# Reshaping a minibinder for a LytTr domain protein

The target is a LytTr DNA-binding domain-containing protein from Paenibacillus.

Target sequence: MHRPFHVVNRRKDGSFDIVEIDLNDVRFVGSLNGEKYLQTHEGAFYYIKSPEEQERFFSLQGFVKIDRCFMVQKDKIEFYDEDTHQVFFEKEPVGKDALRAPVSRAHYKEVRDIRRRGSSTAKNGLLSNRNPLTE

Starting binder: GLSSEAIRREFARLQAFLIQNLPKMVDKDGKITEEGKRMILRARRVYPLSREQFISSVAMNMVLNDNYDSEEEALRALEEVFKEEDQ

In silico complex, binder last:
């Protein structure tokens, strides 16, 4: 049985890569300084945990960062509201419970090409992940 | 079925889901909550992985997230969740 699993390969210079291993190649799960790792013939690999590690992994899955606190799946955005600086995940959002996420000035270029709409009074957005489980 | 690359992609998508949602799926003692059980059972139906592949991936994520000390403990907890579904 193939057991693909994404992990962090940390280098001595402090950089890292997200890599895919097969859990069948794991010889043991160890612990060092309170952190678990998967030991293989090729080295020790760590869980995807830090914000930077998660951001890189999610980017590989098609997410983009649109705010300091929000990564969203870009192809799930229905439109960008220029007046409120928010993206919506529904064609006809209604009320303050509509799925939305804020777009910061630093990340404005990520949504620049997305279909725009005029003014909306929609409130603060929630992070939306169109995970198959919610469908 | 799925090609080898498509299967690896489904494992990655499942792992992204688990990284985002495991904190919501367990209580402060590391026990799978009733909401967590529902989320796991829904995920099982959505990701086109075998039951063994699915449980294997979830178990290791729980171990590395410190919900369980060993893969064996995690597997036992997950098998209990699926006993209700199997009836």
């Amino acid at each position: 049985m193939h057991r693909p699993f994404h992990v962090v390969n940390r280098r001595k210079d402090g950089s890292f890569d997200i890599v895919e291993i097969d859990l069948n190649d794991v010889r043991f799960v160890g612990s060092l300084n309170g952190e678990k790792y998967l030991q293989t013939h090729e080295g020790a690999f760590y869980y995807i945990k830090s914000p930077e590690e998660q951001e890189r992994f999610f980017s590989l899955q098609g997410f983009v960062k649109i705010d300091r606190c929000f990564m969203v799946q870009k192809d799930k955005i229905e439109f960008y509201d220029e007046d409120t600086h928010q993206v919506f995940f529904e064609k006809e959002p209604v009320g303050k419970d509509a799925l939305r996420a804020p777009v910061s000035r630093a990340h404005y270029k990520e949504v620049r090409d997305i279909r725009r709409r005029g003014s909306s009074t929609a409130k603060n957005g929630l992070l939306s992940n169109r995970n198959p489980l919610t469908e | 079925g799925l090609s080898s690359e498509a299967i690896r992609r489904e494992f990655a998508r499942l792992q992204a889901f688990l990284i985002q949602n495991l904190p919501k799926m367990v209580d402060k003692d590391g026990k799978i909550t009733e909401e967590g059980k529902r989320m796991i059972l829904r995920a099982r139906r959505v990701y086109p992985l075998s039951r063994e592949q699915f449980i294997s991936s979830v178990a290791m994520n729980m171990v590395l997230n410190d919900n369980y000390d060993s893969e064996e403990e995690a597997l036992r907890a997950l098998e209990e969740v699926f006993k209700e579904e199997d009836q």

Nothing here is measured; every structure and outcome is a computed prediction.

## Step 1: A16S/A43R

With A16S/A43R, does the starting binder hold the target any differently?

Prediction: Not really. In binder helix 1, A16 rests against target F57 and F58; serine keeps F58 but trades F57 for a hydrogen bond to Q61, while binder I19 loses target F58. In helix 2, A43R gives up a faint contact with target L133. The starting binder remains the working design.

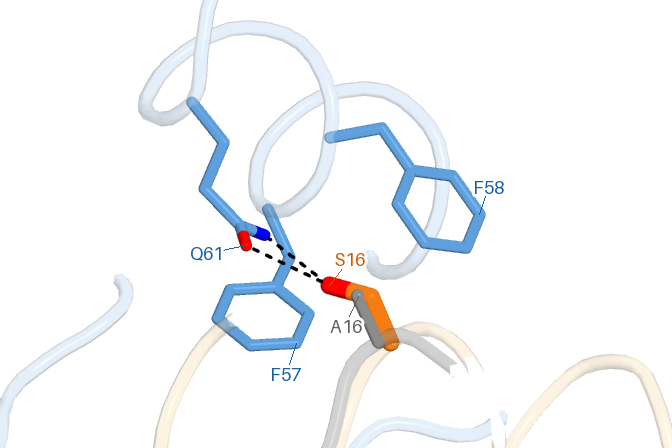
A16S beside target F57, F58 and Q61, with the old side chain gray, the new one orange and target residues blue. These views use one predicted model apiece and draw its polar contacts as dashes; some don't hold up in repeat predictions, and the text doesn't count them.

## Step 2: A16W

What is the net effect of A16W on binding?

Prediction: Essentially none, so it is not kept. Tryptophan retains target F57 and F58 and reaches Q54, but binder I19 again loses target F58. The site appears to accommodate a large ring without rewarding it.

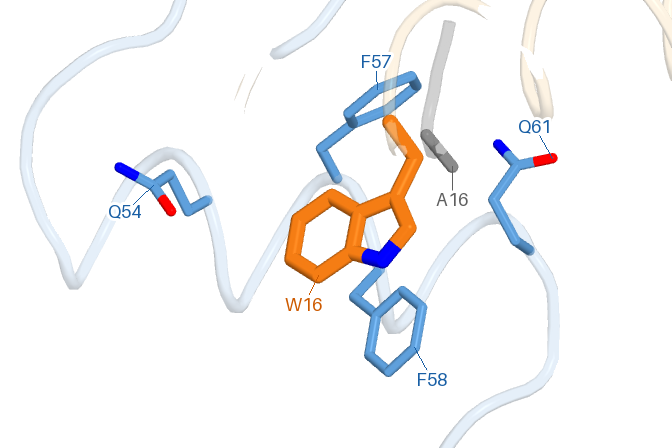
A16W with target Q54, F57, F58 and Q61.

## Step 3: Q20T/L22R

How would you characterise binding after Q20T/L22R in helix 1?

Prediction: Unchanged. The shorter threonine only grazes target F58, where glutamine packed. Binder R22 exchanges leucine's slight touch on target Y47 for a hydrogen bond to the I48 backbone. The effects may cancel or both be small; neither replacement is kept.

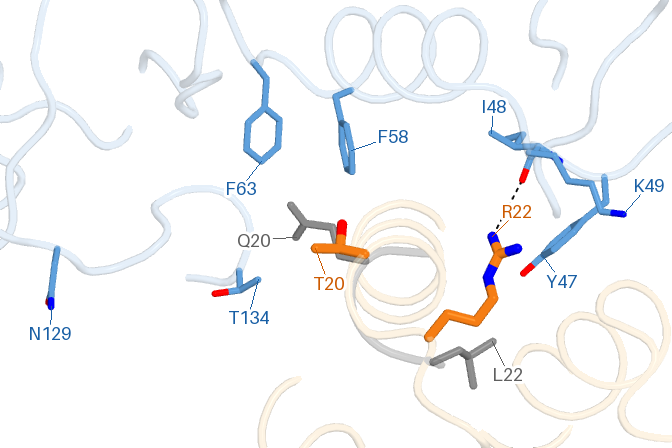
Q20T/L22R with target Y47, I48, K49, F58 and F63.

## Step 4: Q20E

Does Q20E alter the binder's hold?

Prediction: Yes, the hold weakens, and Q20 stays. Both side chains lie against target F58, so the contacts do not explain the loss. One possibility is that a negative charge is costly beside this aromatic surface.

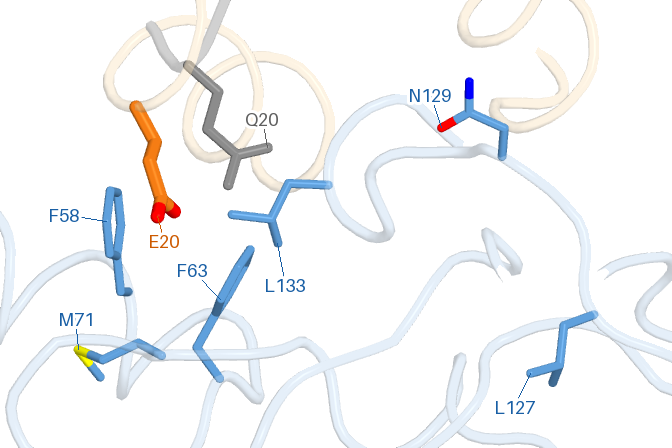
Q20E among target F58, F63, M71 and L133.

## Step 5: R42Q/E71K

On balance, what does R42Q/E71K do to binding?

Prediction: No net effect, and the pair is set aside. R42Q removes a marginal contact with target L133. In helix 4, E71K turns a salt bridge with target R3 into a meeting of positive charges. A new bridge from binder D66 to target K49 may compensate.

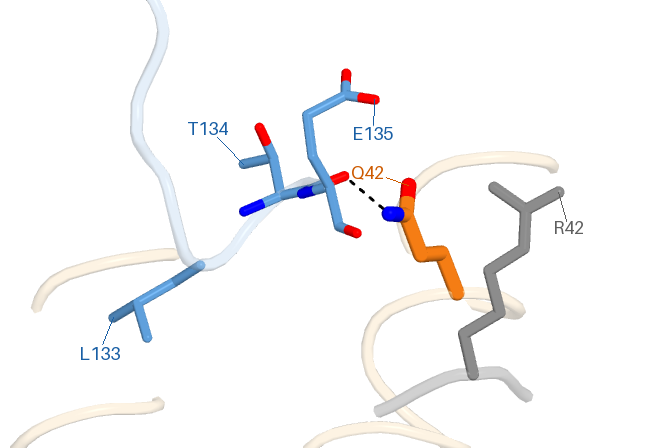
R42Q near target L133, T134 and E135.

## Step 6: A12H/A43I

How does binding fare with A12H/A43I?

Prediction: Severely impaired, so both are dropped. Binder A12 only brushes target H6, F57 and Q61, whereas histidine packs against target H6 and hydrogen-bonds to E20. A43I loses a light touch on target L133. Crowding or burial of polar atoms at position 12 could be responsible, but neither replacement is tested alone.

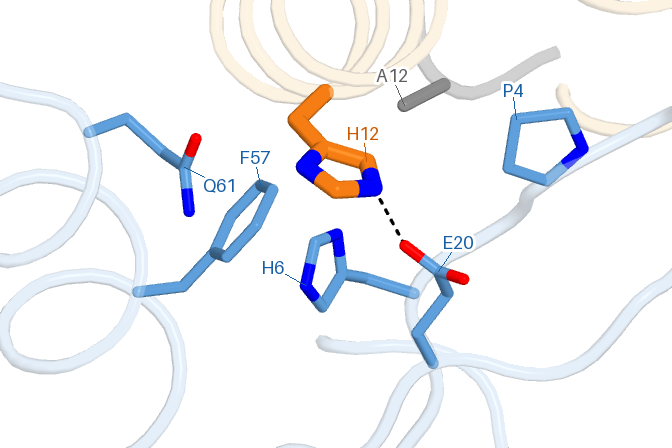
A12H with target P4, H6, E20, F57 and Q61.

## Step 7: Q15M

If we swap in Q15M, does the binder grip any differently?

Prediction: No, much as before. In helix 1, Q15 sits against target F5, H6 and F57 and hydrogen-bonds to the H6 backbone. Methionine forfeits that bond but keeps the packing and adds target Y47, suggesting that a flexible nonpolar chain can make up the difference. Q15 stays.

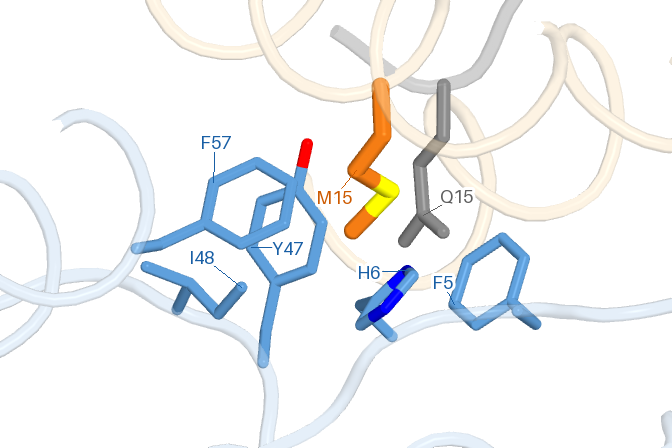
Q15M with target F5, H6, Y47, I48 and F57.

## Step 8: M60F

What net change in binding follows from M60F in helix 3?

Prediction: None to speak of, so M60 stays. Phenylalanine covers the same hydrophobic target residues, F5, L23 and V29, and adds L38. Hydrogen bonds from binder S56 to target R3 and binder N61 to target Y47 disappear, perhaps offsetting the extra packing.

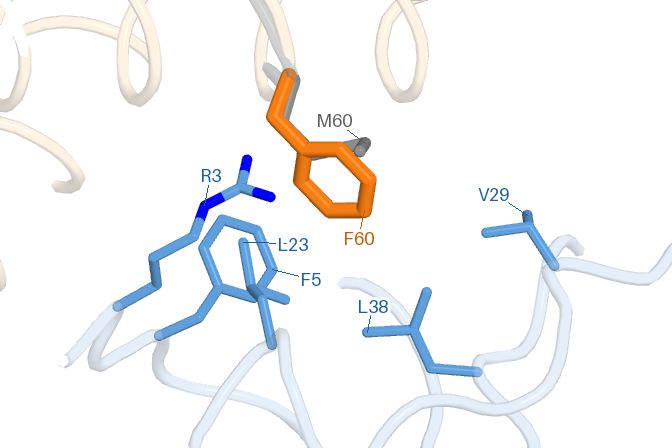
M60F with target R3, F5, L23, V29 and L38, the old binder laid onto the new pose.

## Step 9: A16P/F17K

What is the binding outcome of A16P/F17K?

Prediction: Impaired, and the pair is discarded. Proline keeps target F58 but loses F57, and lysine abandons phenylalanine's contacts with target N131 and L133. The binder shifts, separating its Q15 from target F5 and its I19 from target F58. Proline may distort helix 1, though losing the aromatic ring could also matter.

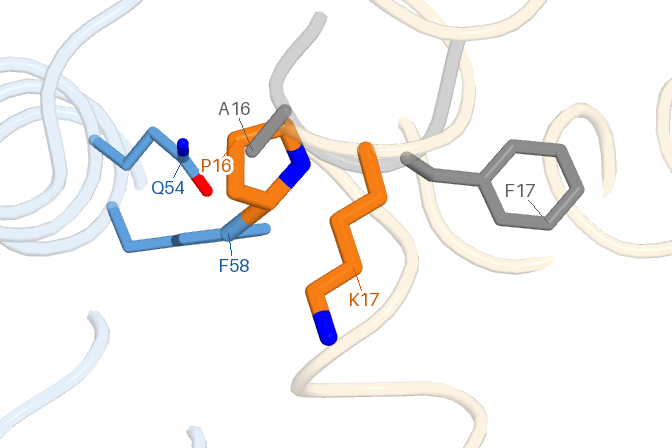
A16P/F17K with target Q54 and F58, the old binder overlaid on the new pose.

## Step 10: Q20L

Does the binder hold on differently with Q20L?

Prediction: Not really, and the working design keeps Q20. Leucine meets target F58 just as glutamine does. Together with the threonine and glutamate variants, this suggests that the position accepts several neutral side chains more readily than a negative one.

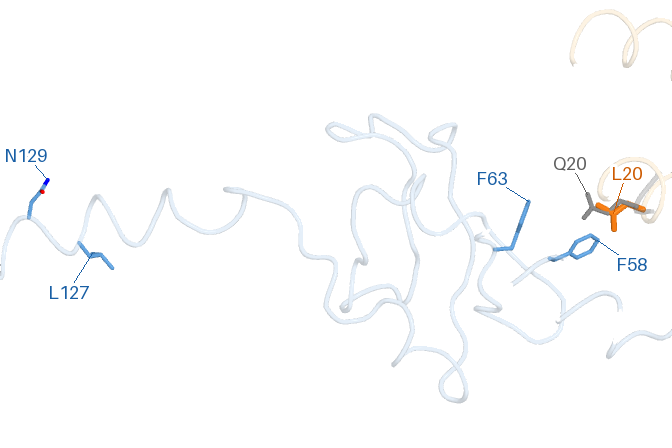
Q20L with target F58, F63, L127 and N129.

## Step 11: R44S/P48D

What is the net effect of giving the working design R44S/P48D?

Prediction: A gain in binding, and both replacements are carried forward. Neither position 44 in helix 2 nor position 48 in the following loop touches the target consistently, before or after, so contacts do not explain the gain. The pair makes the binder more negative and may relax the loop, either of which could act indirectly.

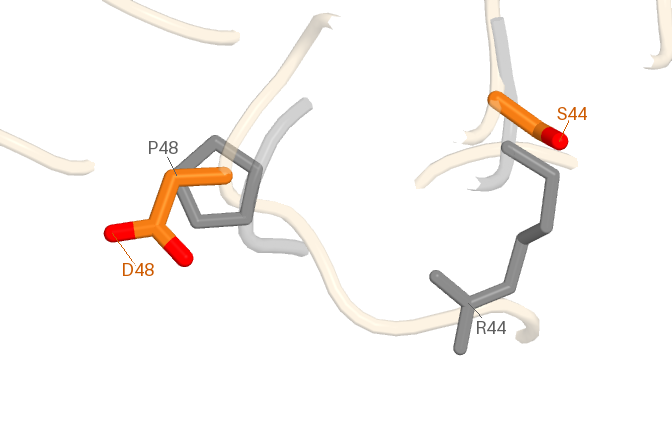
R44S/P48D, with no target residue close enough to draw.

## Step 12: Q53M

How would you describe binding once Q53M is added?

Prediction: Impaired, so Q53 stays. This helix 3 glutamine lies against target M1, which the new methionine hardly reaches. Binder A12 gains contact with target F57, but apparently too little to compensate.

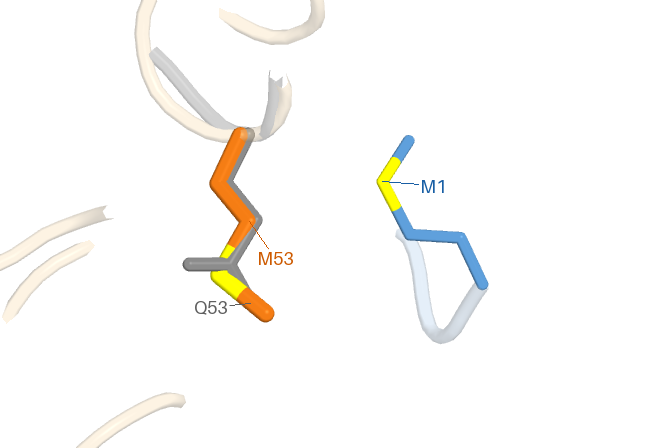
Q53M beside target M1, the old binder overlaid on the new pose.

## Step 13: Q15T/S56E

Does Q15T/S56E change the working design's grip?

Prediction: Yes, it loosens, and neither is kept. Threonine retains target F57 but loses F5 and H6, including the backbone hydrogen bond. In helix 3, S56E converts a hydrogen bond with target R3 into a salt bridge, while binder Q53 leaves target M1. Threonine's short reach is a plausible cause, though its effect is not isolated.

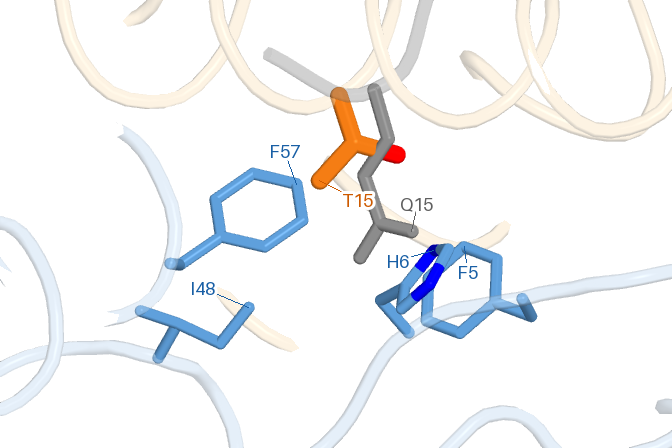
Q15T with target F5, H6, I48 and F57.

## Step 14: A16S/E71W

Taken together, what do the replacements A16S/E71W do to binding?

Prediction: A large net loss, so both are dropped. Serine again trades target F57 for a hydrogen bond to Q61. Tryptophan exchanges the salt bridge with target R3 for packing against L23, and binder S56 also loses its bond to target R3.

A16S and the loss of this bridge were each tolerated in earlier pairs. Tryptophan's bulk, or releasing both links to R3 at once, is therefore a likelier cause, but unproven.

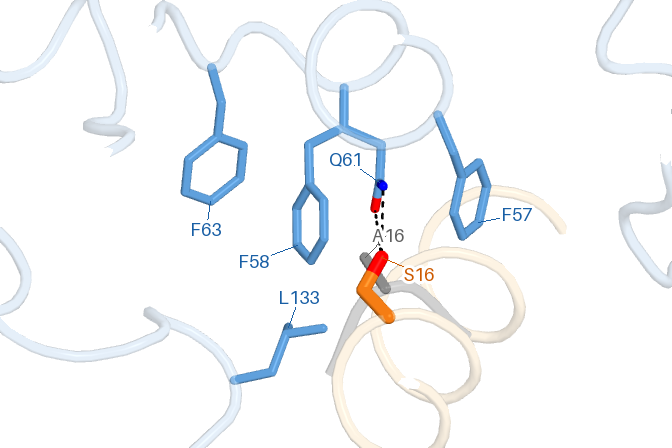
A16S with target F57, F58, Q61, F63 and L133.

## Step 15: Q15Y/D66E

How does binding turn out with Q15Y/D66E?

Prediction: Severely impaired, and the pair is rejected. In the working design, Q15 fits against target F5, H6 and F57, and loop residue D66 forms a salt bridge with target K36. The variant cannot be placed reliably on the target, so its contacts are unknown and neither replacement can be singled out.

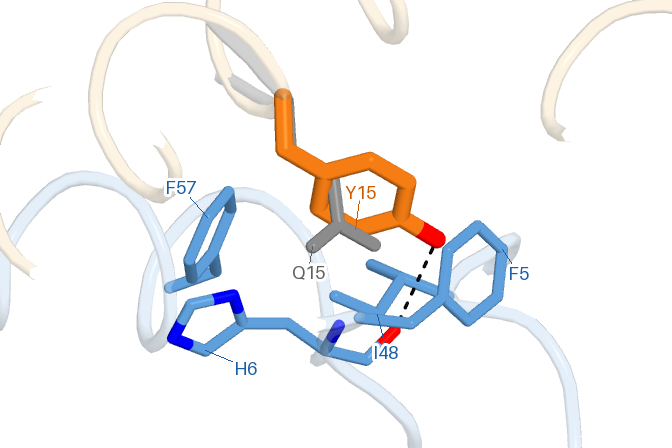
Q15Y with target F5, H6, I48 and F57.

## Step 16: R76E

With R76E in helix 4, does the binder hold on any differently?

Prediction: No, about the same. Neither arginine nor glutamate makes a lasting target contact here, which probably explains why reversing the charge matters so little. R76 stays.

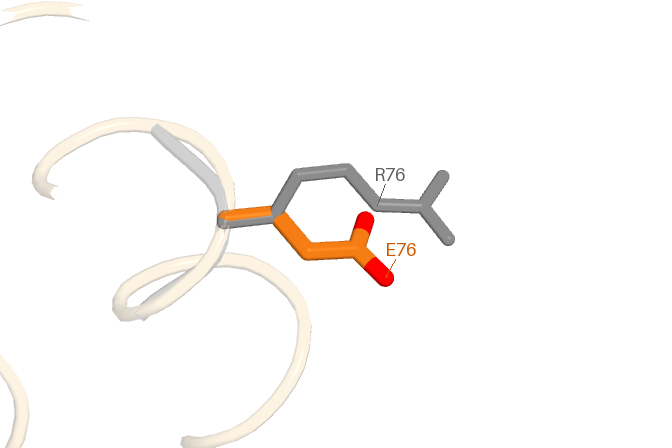
R76E, the old binder overlaid on the new pose, with no target residue close enough to draw.

## Step 17: R8L

What is the net result for binding of R8L in helix 1?

Prediction: A loss, so R8 stays. Arginine lies along target P4 and E20 and forms a salt bridge with the latter. Leucine keeps target P4 and picks up H2 but loses E20, suggesting that nonpolar contact cannot replace this charge pair.

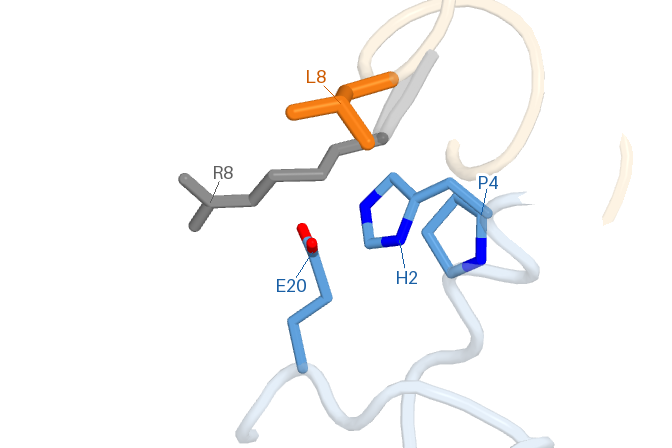
R8L with target H2, P4 and E20.

## Step 18: Q15H/M60I

How would you characterise binding with Q15H/M60I?

Prediction: Impaired, and neither is kept. Histidine preserves packing with target F5, H6 and F57 but lacks the backbone hydrogen bond. Isoleucine keeps target F5 and L23 but misses V29, and binder Q53 loses target M1. Q15M tolerated losing that hydrogen bond, so reduced packing may contribute here, though the two effects cannot be separated.

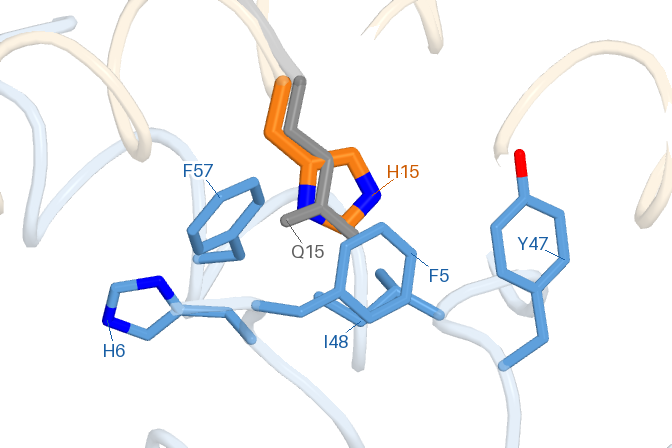
Q15H with target F5, H6, Y47, I48 and F57.

## Step 19: R13G

If we swap in R13G in helix 1, does the hold change?

Prediction: Yes, the binder holds on better, and R13G joins the working design. Arginine only skims target Q61, and glycine lightly touches Q61, F63 and Q73. The gains are nearby: binder E10 forms a salt bridge with target K76, and binder A12 and A16 settle against target Q61 and F63, respectively, although binder N65 loses target Y47. Removing a long positive side chain may let the helix sit closer and ease repulsion from target K76.

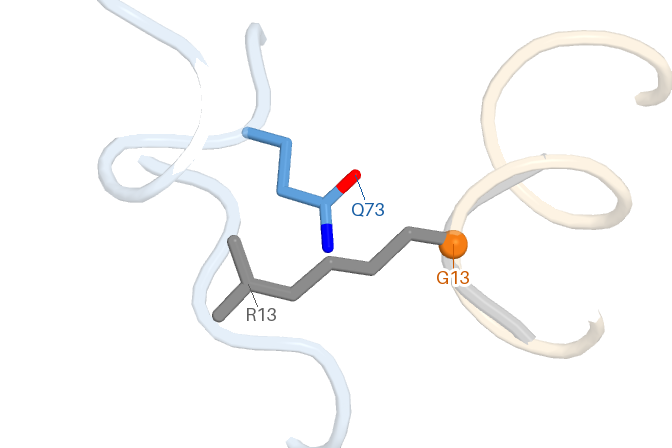
R13G near target Q73, the old binder overlaid on the new pose.

## The resulting design

The best design carries R13G/R44S/P48D. It is predicted to bind far better than the start, with a confidently modelled interface.

Final binder: GLSSEAIRREFAGLQAFLIQNLPKMVDKDGKITEEGKRMILRASRVYDLSREQFISSVAMNMVLNDNYDSEEEALRALEEVFKEEDQ

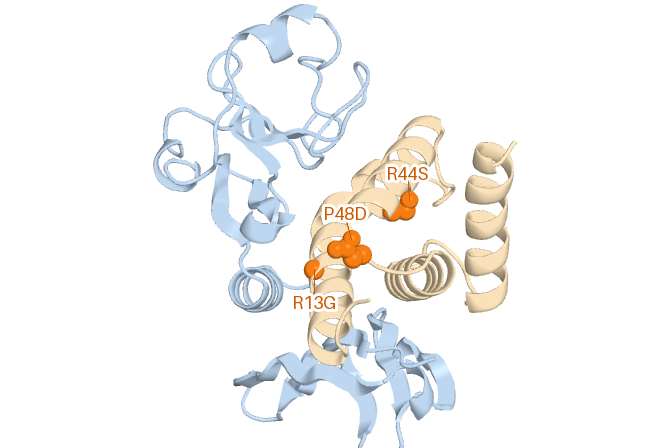
The final complex, with the target pale blue, the binder pale orange and side chains that differ from the start as orange spheres.

## What this target wants from a binder

The predictions favor a largely hydrophobic interface carried by binder helices 1 and 3. In helix 1, A16 and I19 cover target F57 and F58, and position 20 suits a neutral side chain such as glutamine or leucine. Position 15 suits a long, flexible glutamine or methionine that reaches target F5 and H6. In helix 3, methionine or phenylalanine at 60 spans target F5, L23 and V29, with binder L64 packing alongside and Q53 meeting target M1.

Around this core, the best-supported charge pair joins binder R8 to target E20. Binder E10, D66 and E71 pair with target K76, K36 and R3, respectively, although the E71 bridge appears dispensable in at least one setting. The predicted gains come from positions with little direct contact: glycine at 13, and serine at 44 together with aspartate at 48.

The predictions disfavor R8L, Q20E and Q53M individually. They also disfavor A16P/F17K, Q15T/S56E and Q15H/M60I, and most strongly A12H/A43I, A16S/E71W and Q15Y/D66E, with each of those warnings applying to the pair as a whole.